# A two-helix minibinder against 8-oxo-dGTP diphosphatase

We start with a minibinder of 63 residues that lays its first helix across strands of the target, 8-oxo-dGTP diphosphatase, with its second helix alongside. All structures and binding effects here are computed estimates, untested by experiment.

Target: MPDKGRGCKARATIICLRSGKILLVRKKGGKWNFPGGTIEDGEQPIQAAARELREETRLCCSGLLPLCILEVGNVVHHVFTTQFDDCSQAVANNEIVACKWVRRNQLNATLLTPSAVALMTRQLPALCV

Starting design: SRLERRKKEVLDHLNLGLKMLTERINDPKTSDKQRKQDKQKKEYFKESIKELAAKFDKMIAAQ

Computed backbone of the complex, before any changes:
Amino acid sequence: MPDKGRGCKARATIICLRSGKILLVRKKGGKWNFPGGTIEDGEQPIQAAARELREETRLCCSGLLPLCILEVGNVVHHVFTTQFDDCSQAVANNEIVACKWVRRNQLNATLLTPSAVALMTRQLPALCV
Amino acid sequence: SRLERRKKEVLDHLNLGLKMLTERINDPKTSDKQRKQDKQKKEYFKESIKELAAKFDKMIAAQ
Repeated sequence: MPDKGRGCKARATIICLRSGKILLVRKKGGKWNFPGGTIEDGEQPIQAAARELREETRLCCSGLLPLCILEVGNVVHHVFTTQFDDCSQAVANNEIVACKWVRRNQLNATLLTPSAVALMTRQLPALCV
Repeated sequence: SRLERRKKEVLDHLNLGLKMLTERINDPKTSDKQRKQDKQKKEYFKESIKELAAKFDKMIAAQ
């Protein structure tokens, strides 16, 4: 049996909610996506979620709730959700050049990464918001 | 198998969510509004776990 080299990458992805809006981030020259990144060796997915959120947006959260697992291409997303109060400010940091809080109905799918499109097309439970 | 590994990853993730919801529901510091929302989320997680486990088991049996 070949041990694959199929290289499914594991990432933590965070759906941040604030007053009915979700947080999107964008790298220079890129499309809008949810905050997130690679789960490092020896790191639990929830630890990666908190780390990536802080690194990309400077937001700190007190509670990440596991929500679902999503496979897009060769990437497996461990998806978490968390809520922020209206005073919370996302500050683009690291490789992120822009952050915005948007309502789902204001999104143009052509401006989203494939993983963001896949997440947005799922029926996210009302429990998440 | 790959399918069995995926089943474990999905269910482990959702069961962790269920555990965390149960802990918040039982925490006396949780507000009544948050506790009500968490009880609703807990029911969704329980139903999702049942449905996904059955779906994975059918797919595994069909290999």

On the first helix, the binder's His13 nestles among target Pro66, Cys68, Ile69, His78 and Phe80 and hydrogen-bonds to the backbone of Cys68 and Val79. Binder Val10, Leu16, Met20 and Leu21 add hydrophobic contacts, and binder Arg6 forms a salt bridge with target Glu71. From the second helix, Tyr44 meets target Leu127, and Phe45 rests on target Pro66 and Leu67.

Each round makes replacements in the best binder so far, the incumbent.

## 1. Gly17Met and Phe45Arg

Together, Gly17Met and Phe45Arg are predicted to be harmful, so the start remains the incumbent. Gly17 lies just against target Leu65 and Pro66, where methionine may not fit, and arginine brings charge to Phe45's hydrophobic site. Both explanations are inferences, since the variant cannot be placed reliably.

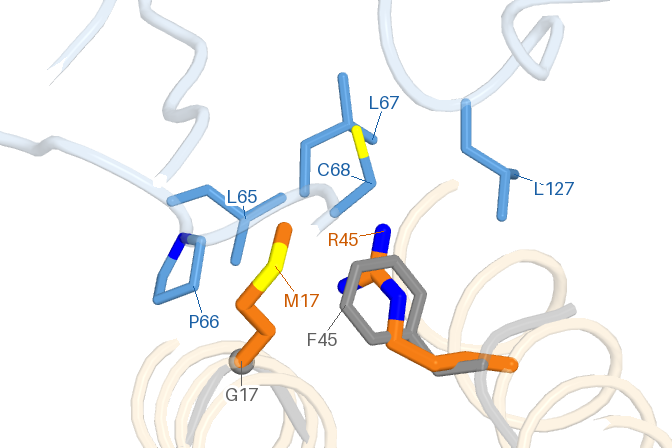
Gly17Met and Phe45Arg are overlaid on the earlier pose near target Leu65, Pro66 and Leu67, with old side chains gray, new ones orange and target residues blue. Here and below, any dashes link polar atoms that lie close in one sampled model; the text goes by what most predictions agree on, which may be fewer bonds.

## 2. His13Asp, Gln34His and Gln40Val

With His13Asp, Gln34His and Gln40Val, predicted affinity decreases, and we keep the incumbent. No dependable pose emerges. The two glutamines had little or no target contact, so suspicion falls on position 13, where a short, charged aspartate seems a poor substitute for histidine.

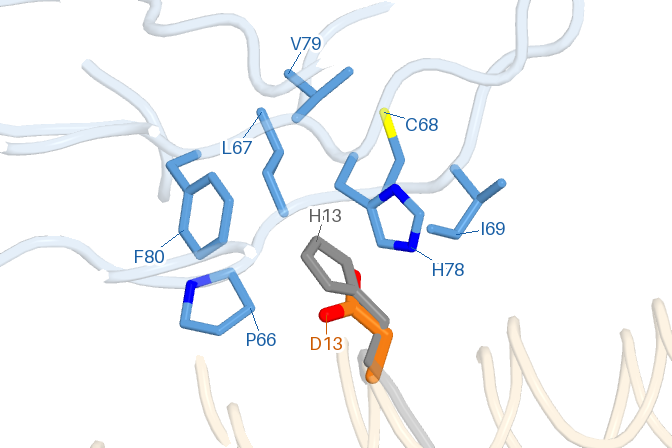
His13Asp is overlaid on the earlier pose beside target Cys68, His78 and Val79.

## 3. His13Phe and Lys41Arg

His13Phe with Lys41Arg is predicted to be harmful, and neither is kept. The variant's placement is uncertain. Phenylalanine offers a ring but cannot make histidine's hydrogen bonds, a plausible cost. Lys41, on the second helix, only grazed target Leu65 and Leu127, though we cannot separate the two effects.

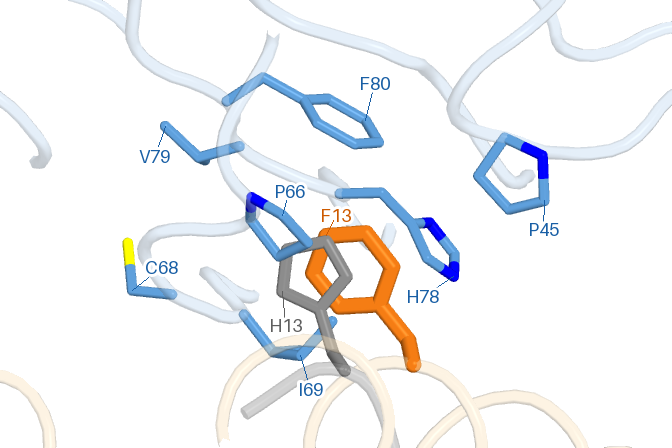
His13Phe appears among target Pro66, Cys68, Val79 and Phe80.

## 4. His13Glu, Leu21Trp and Lys41Ile

Under His13Glu, Leu21Trp and Lys41Ile, the modelled interface deteriorates, and the incumbent stays. Without a trustworthy pose, we can only reason from chemistry: charged glutamate cannot donate hydrogen bonds as histidine can, and tryptophan may crowd target Leu65, which Leu21 touched.

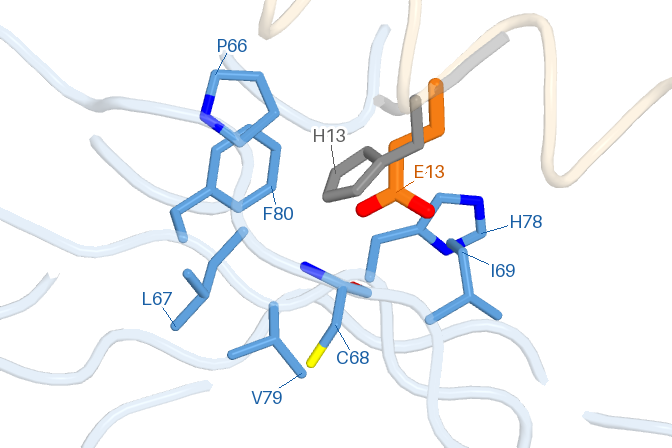
His13Glu is laid onto the earlier pose near target Cys68, Ile69 and Val79.

## 5. Arg2Met and Leu16Phe

Predicted affinity decreases with Arg2Met and Leu16Phe, so both are dropped. Removing the binder's Arg2 should ease repulsion from the target's Arg6, yet the variant finds no convincing position. Perhaps phenylalanine fits target Pro66 less well than Leu16 does, but the cause is unresolved.

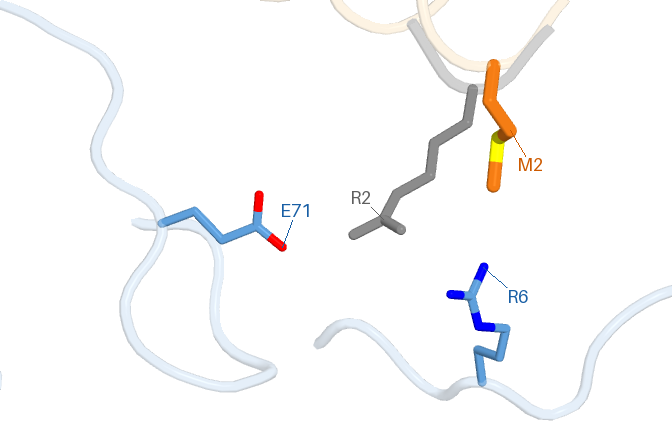
Arg2Met is superimposed on the earlier pose with target Arg6 and Glu71.

## 6. Gln40Ile and Leu52His

Gln40Ile and Leu52His are predicted to be helpful, and this variant becomes the incumbent. Both sit on the second helix, and neither position holds a consistent target contact before or after. The contacts do not explain this gain.

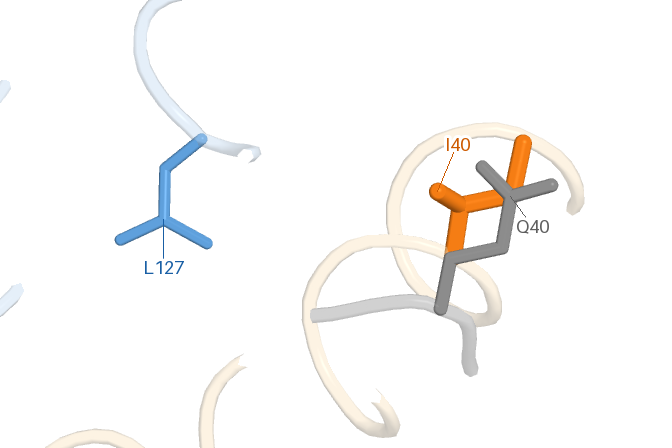
Gln40Ile is shown with target Leu127.

## 7. Arg2Asp and Arg5Lys

Arg2Asp and Arg5Lys leave predicted affinity essentially unchanged, and the incumbent stands. Position 2 has no lasting contact in either design, and position 5 loses only a glancing touch on target Asp3. This end of the helix seems to contribute little in this pose.

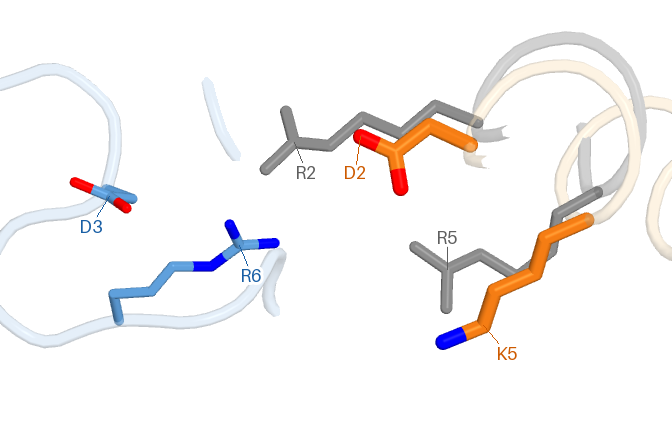
Arg2Asp and Arg5Lys appear with target Asp3 and Arg6.

## 8. Lys41Arg and Phe56Tyr

With Lys41Arg and Phe56Tyr, the modelled interface improves greatly, and both are carried forward. Lys41 lay against target Ala126; arginine, with its broad hydrogen-bonding tip, rests on Leu127 and bonds to its backbone. Phe56 had no regular partner, whereas tyrosine hydrogen-bonds to target Glu71.

The pose also shifts. Binder Leu14 gains target Cys68 and Ile69, and Tyr44 gains Leu127, while binder Arg6 loses its salt bridge and His13 and Met20 lose some packing. We cannot credit either replacement alone, but Lys41Arg now looks less likely to explain round 3.

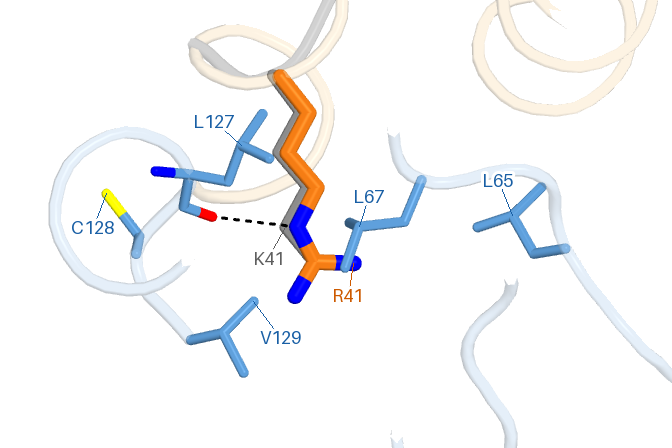
Lys41Arg is shown near target Leu67, Leu127 and Cys128, with the old binder laid onto the new pose.

## 9. Val10Ser and Tyr44Phe

Val10Ser plus Tyr44Phe is predicted to be very harmful, so the incumbent holds. Small, polar serine gives up valine's contact with target Ile69. The ring at 44 still packs, moving from target Ala126 and Leu127 to Pro125 and Ala126. Lost hydrophobic cover at position 10 is the likelier cause.

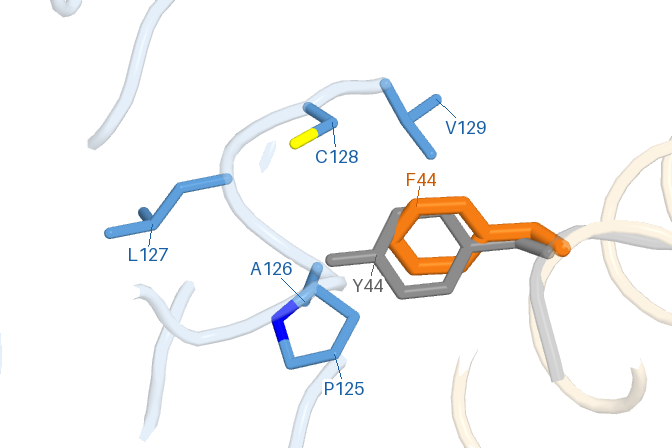
Tyr44Phe appears by target Pro125, Ala126 and Leu127, with the old binder laid onto the new pose.

## 10. His13Phe and Arg41Asp

Predicted affinity decreases sharply with His13Phe and Arg41Asp, and we discard them. Phenylalanine touches all of histidine's neighbors but loses the backbone bonds to target Cys68 and Val79. Aspartate gives up target Leu127 and merely brushes Pro125 and Ala126. Both helices lose backbone hydrogen bonds, which packing apparently cannot make up for.

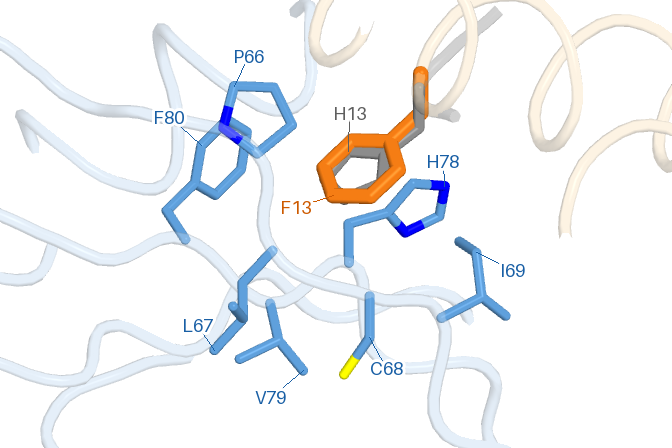
His13Phe is drawn among target Cys68, His78, Val79 and Phe80.

## 11. Leu21Tyr, Gln34Asn and Phe45Leu

Given Leu21Tyr, Gln34Asn and Phe45Leu, the modelled interface improves, and we have a new incumbent. Leu21 scarcely reached target Leu65; tyrosine lies against it and hydrogen-bonds to the backbone of Pro66. Position 34 stays clear of the target, and Leu45 loosens phenylalanine's contact with Pro66 and Leu67. Binder Met20, Arg24 and Gln37 gain packing. Tyrosine is the most plausible contributor, though it is not tested alone.

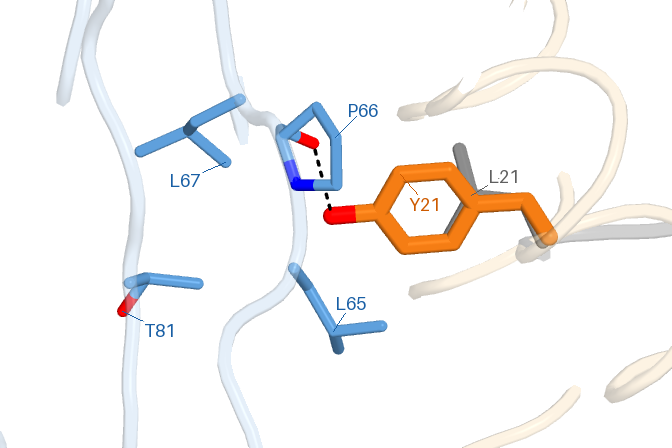
Leu21Tyr is shown beside target Leu65, Pro66, Leu67 and Thr81.

## 12. Arg24Met and Tyr44Arg

Arg24Met and Tyr44Arg are predicted to be harmless but bring no gain, so the incumbent remains. Methionine keeps position 24 against target Leu65, and Arg44 retains Leu127 while losing Ala126. Long side chains seem able to supply enough packing at both sites.

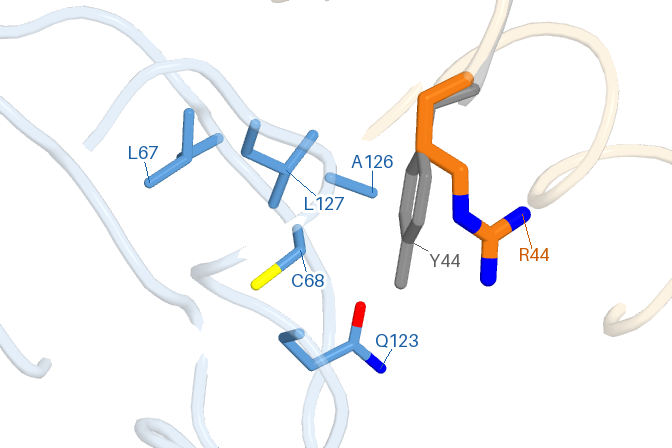
Tyr44Arg appears near target Gln123, Ala126 and Leu127.

## 13. Arg6Met and Tyr56Phe

After Arg6Met and Tyr56Phe, predicted affinity holds about level, and neither is adopted. Position 6 loses target Val76, and position 56 its hydrogen bond to Glu71. Contacts with target Cys128 also go, while binder Gln37 gains backbone bonds nearby, perhaps compensating. The tyrosine hydroxyl looks dispensable, which hints that Arg41 mattered more in round 8.

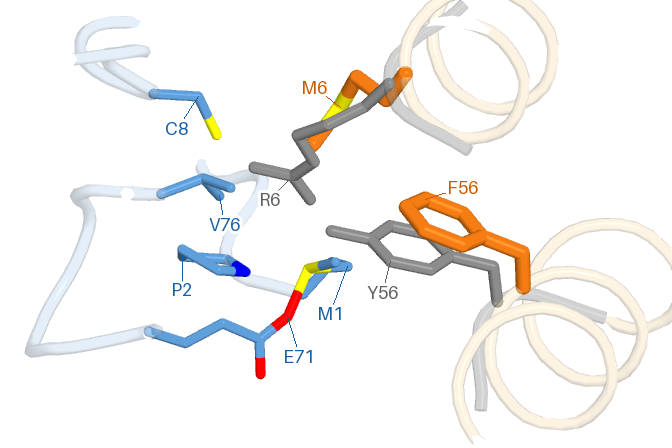
Arg6Met and Tyr56Phe are drawn with target Cys8, Glu71 and Val76.

## 14. Arg6Ile and Tyr44Arg

The pairing of Arg6Ile with Tyr44Arg is predicted to be harmless, without displacing the incumbent. Position 6 trades target Val76 for Cys8, and Arg44 keeps tyrosine's contacts with Ala126 and Leu127. Both positions appear tolerant of quite different chemistry.

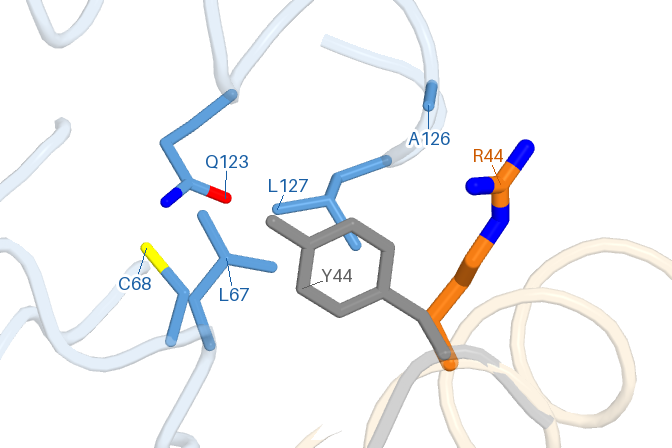
Tyr44Arg is shown with target Leu67, Ala126 and Leu127.

## 15. Leu16Glu and Arg41Pro

With Leu16Glu and Arg41Pro, the modelled interface deteriorates, and we retain the incumbent. There, Arg41 lies against target Leu67 and Leu127 and bonds to the backbone of Leu127 and Cys128. Proline touches only Pro125, cannot donate those bonds and may distort the helix. Glu16 still meets target Pro66, though its charge may suit that ring poorly. Binder Tyr21 also loses its backbone bond.

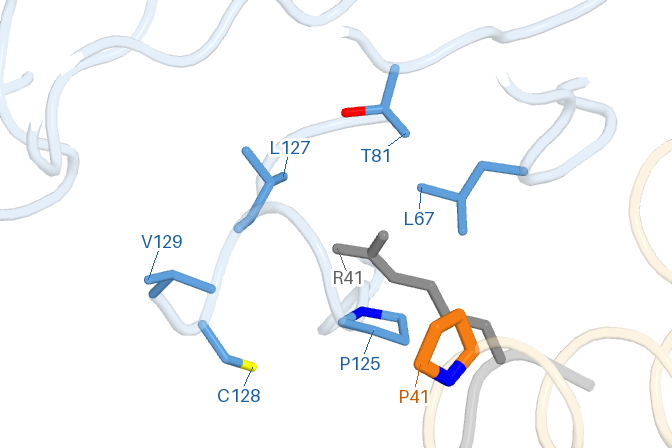
Arg41Pro appears with target Leu67, Pro125, Leu127 and Cys128.

## 16. Arg2Asp, Gly17Met and Tyr44Gly

Arg2Asp, Gly17Met and Tyr44Gly are predicted to be severely harmful, and none survives. The pose is unreliable, and all three are suspects. Arg2 now has a salt bridge with target Asp3, which aspartate would repel. Methionine at 17 may crowd target Pro66, as suspected in round 1. Glycine at 44 removes the side chain covering target Ala126 and Leu127.

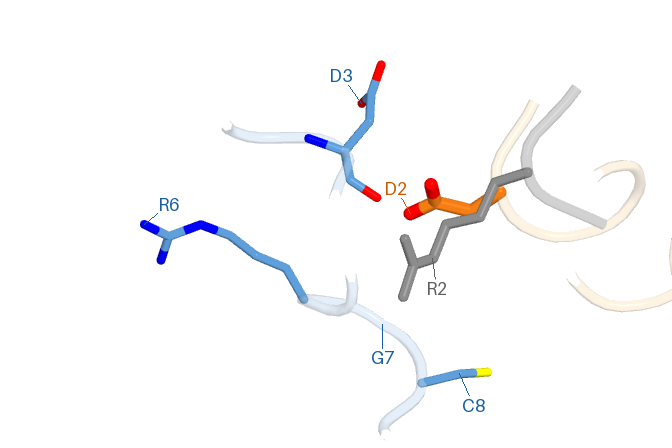
Arg2Asp is drawn with target Asp3, Arg6 and Cys8.

## 17. Arg6Trp and Arg41Tyr

Predicted affinity decreases steeply with Arg6Trp and Arg41Tyr, leaving the incumbent in place. Tryptophan keeps target Val76 and adds Cys8 and Ala10. Tyr41 meets target Leu67, Pro125 and Ala126, but bonds to the backbone of Ala126 instead of Leu127 and Cys128, and binder Tyr21 loses its bond. Since position 6 tolerates other replacements, losing Arg41 probably matters more, although tryptophan's bulk may contribute.

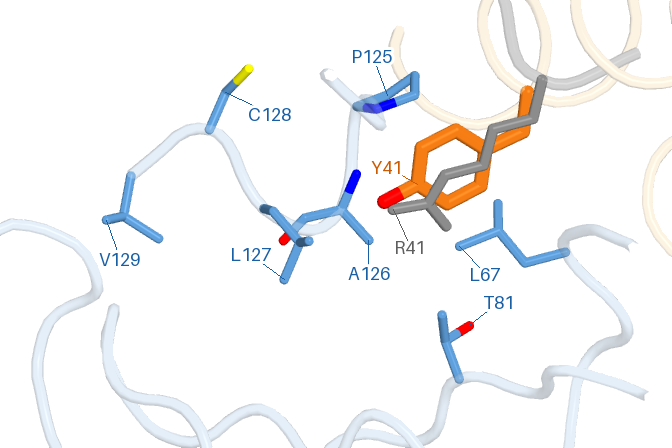
Arg41Tyr is shown among target Leu67, Pro125, Ala126 and Leu127.

## 18. Arg6His and Tyr44Phe

Arg6His and Tyr44Phe make little difference to predicted affinity, so the incumbent stays. Histidine exchanges target Val76 for Cys8, and phenylalanine preserves the packing on Ala126 and Leu127. This strengthens the inference that Val10Ser drove the loss in round 9.

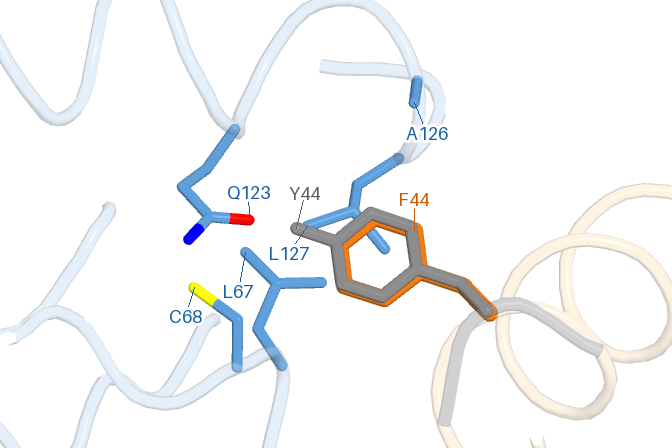
Tyr44Phe appears beside target Gln123, Ala126 and Leu127.

## What this target wants from a binder

The best design is the round 11 variant, predicted to bind far better than the start, with a confidently modelled interface. It carries Leu21Tyr, Gln34Asn, Gln40Ile, Lys41Arg, Phe45Leu, Leu52His and Phe56Tyr.

Final design: SRLERRKKEVLDHLNLGLKMYTERINDPKTSDKNRKQDKIRKEYLKESIKEHAAKYDKMIAAQ

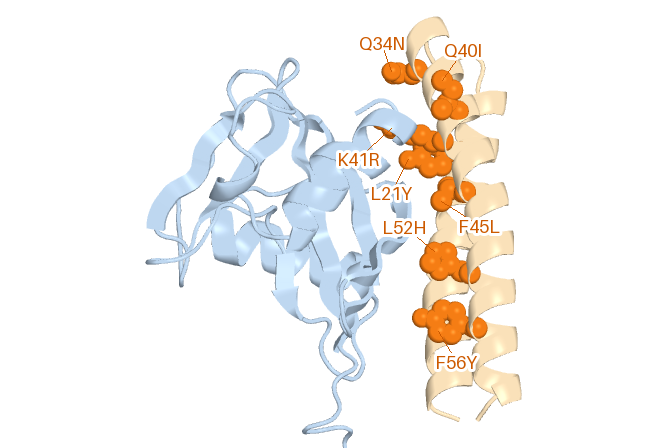
The final complex shows the target in pale blue and the binder in pale orange, with side chains that differ from the start as orange spheres.

The predictions favor side chains that both pack against this target and hydrogen-bond to its backbone: binder His13 to Cys68 and Val79, Arg41 to Leu127 and Cys128, and probably Tyr21 to Pro66. Because replacements always came in groups, these assignments remain inferences.

Around those anchors, the models favor hydrophobic cover, with binder Val10 and Leu14 on target Ile69, Leu16 and Met20 on Pro66, and Ile40 on Cys128. Binder position 44 accepts tyrosine, phenylalanine or arginine, all large enough to reach target Leu127, and positions 6, 24 and 56 also allow some freedom.

The predictions argue against replacing His13 or Arg41, even with rings that pack well. They also suggest avoiding a small polar residue at 10 and bulk at 17, and leaving leucine at 16.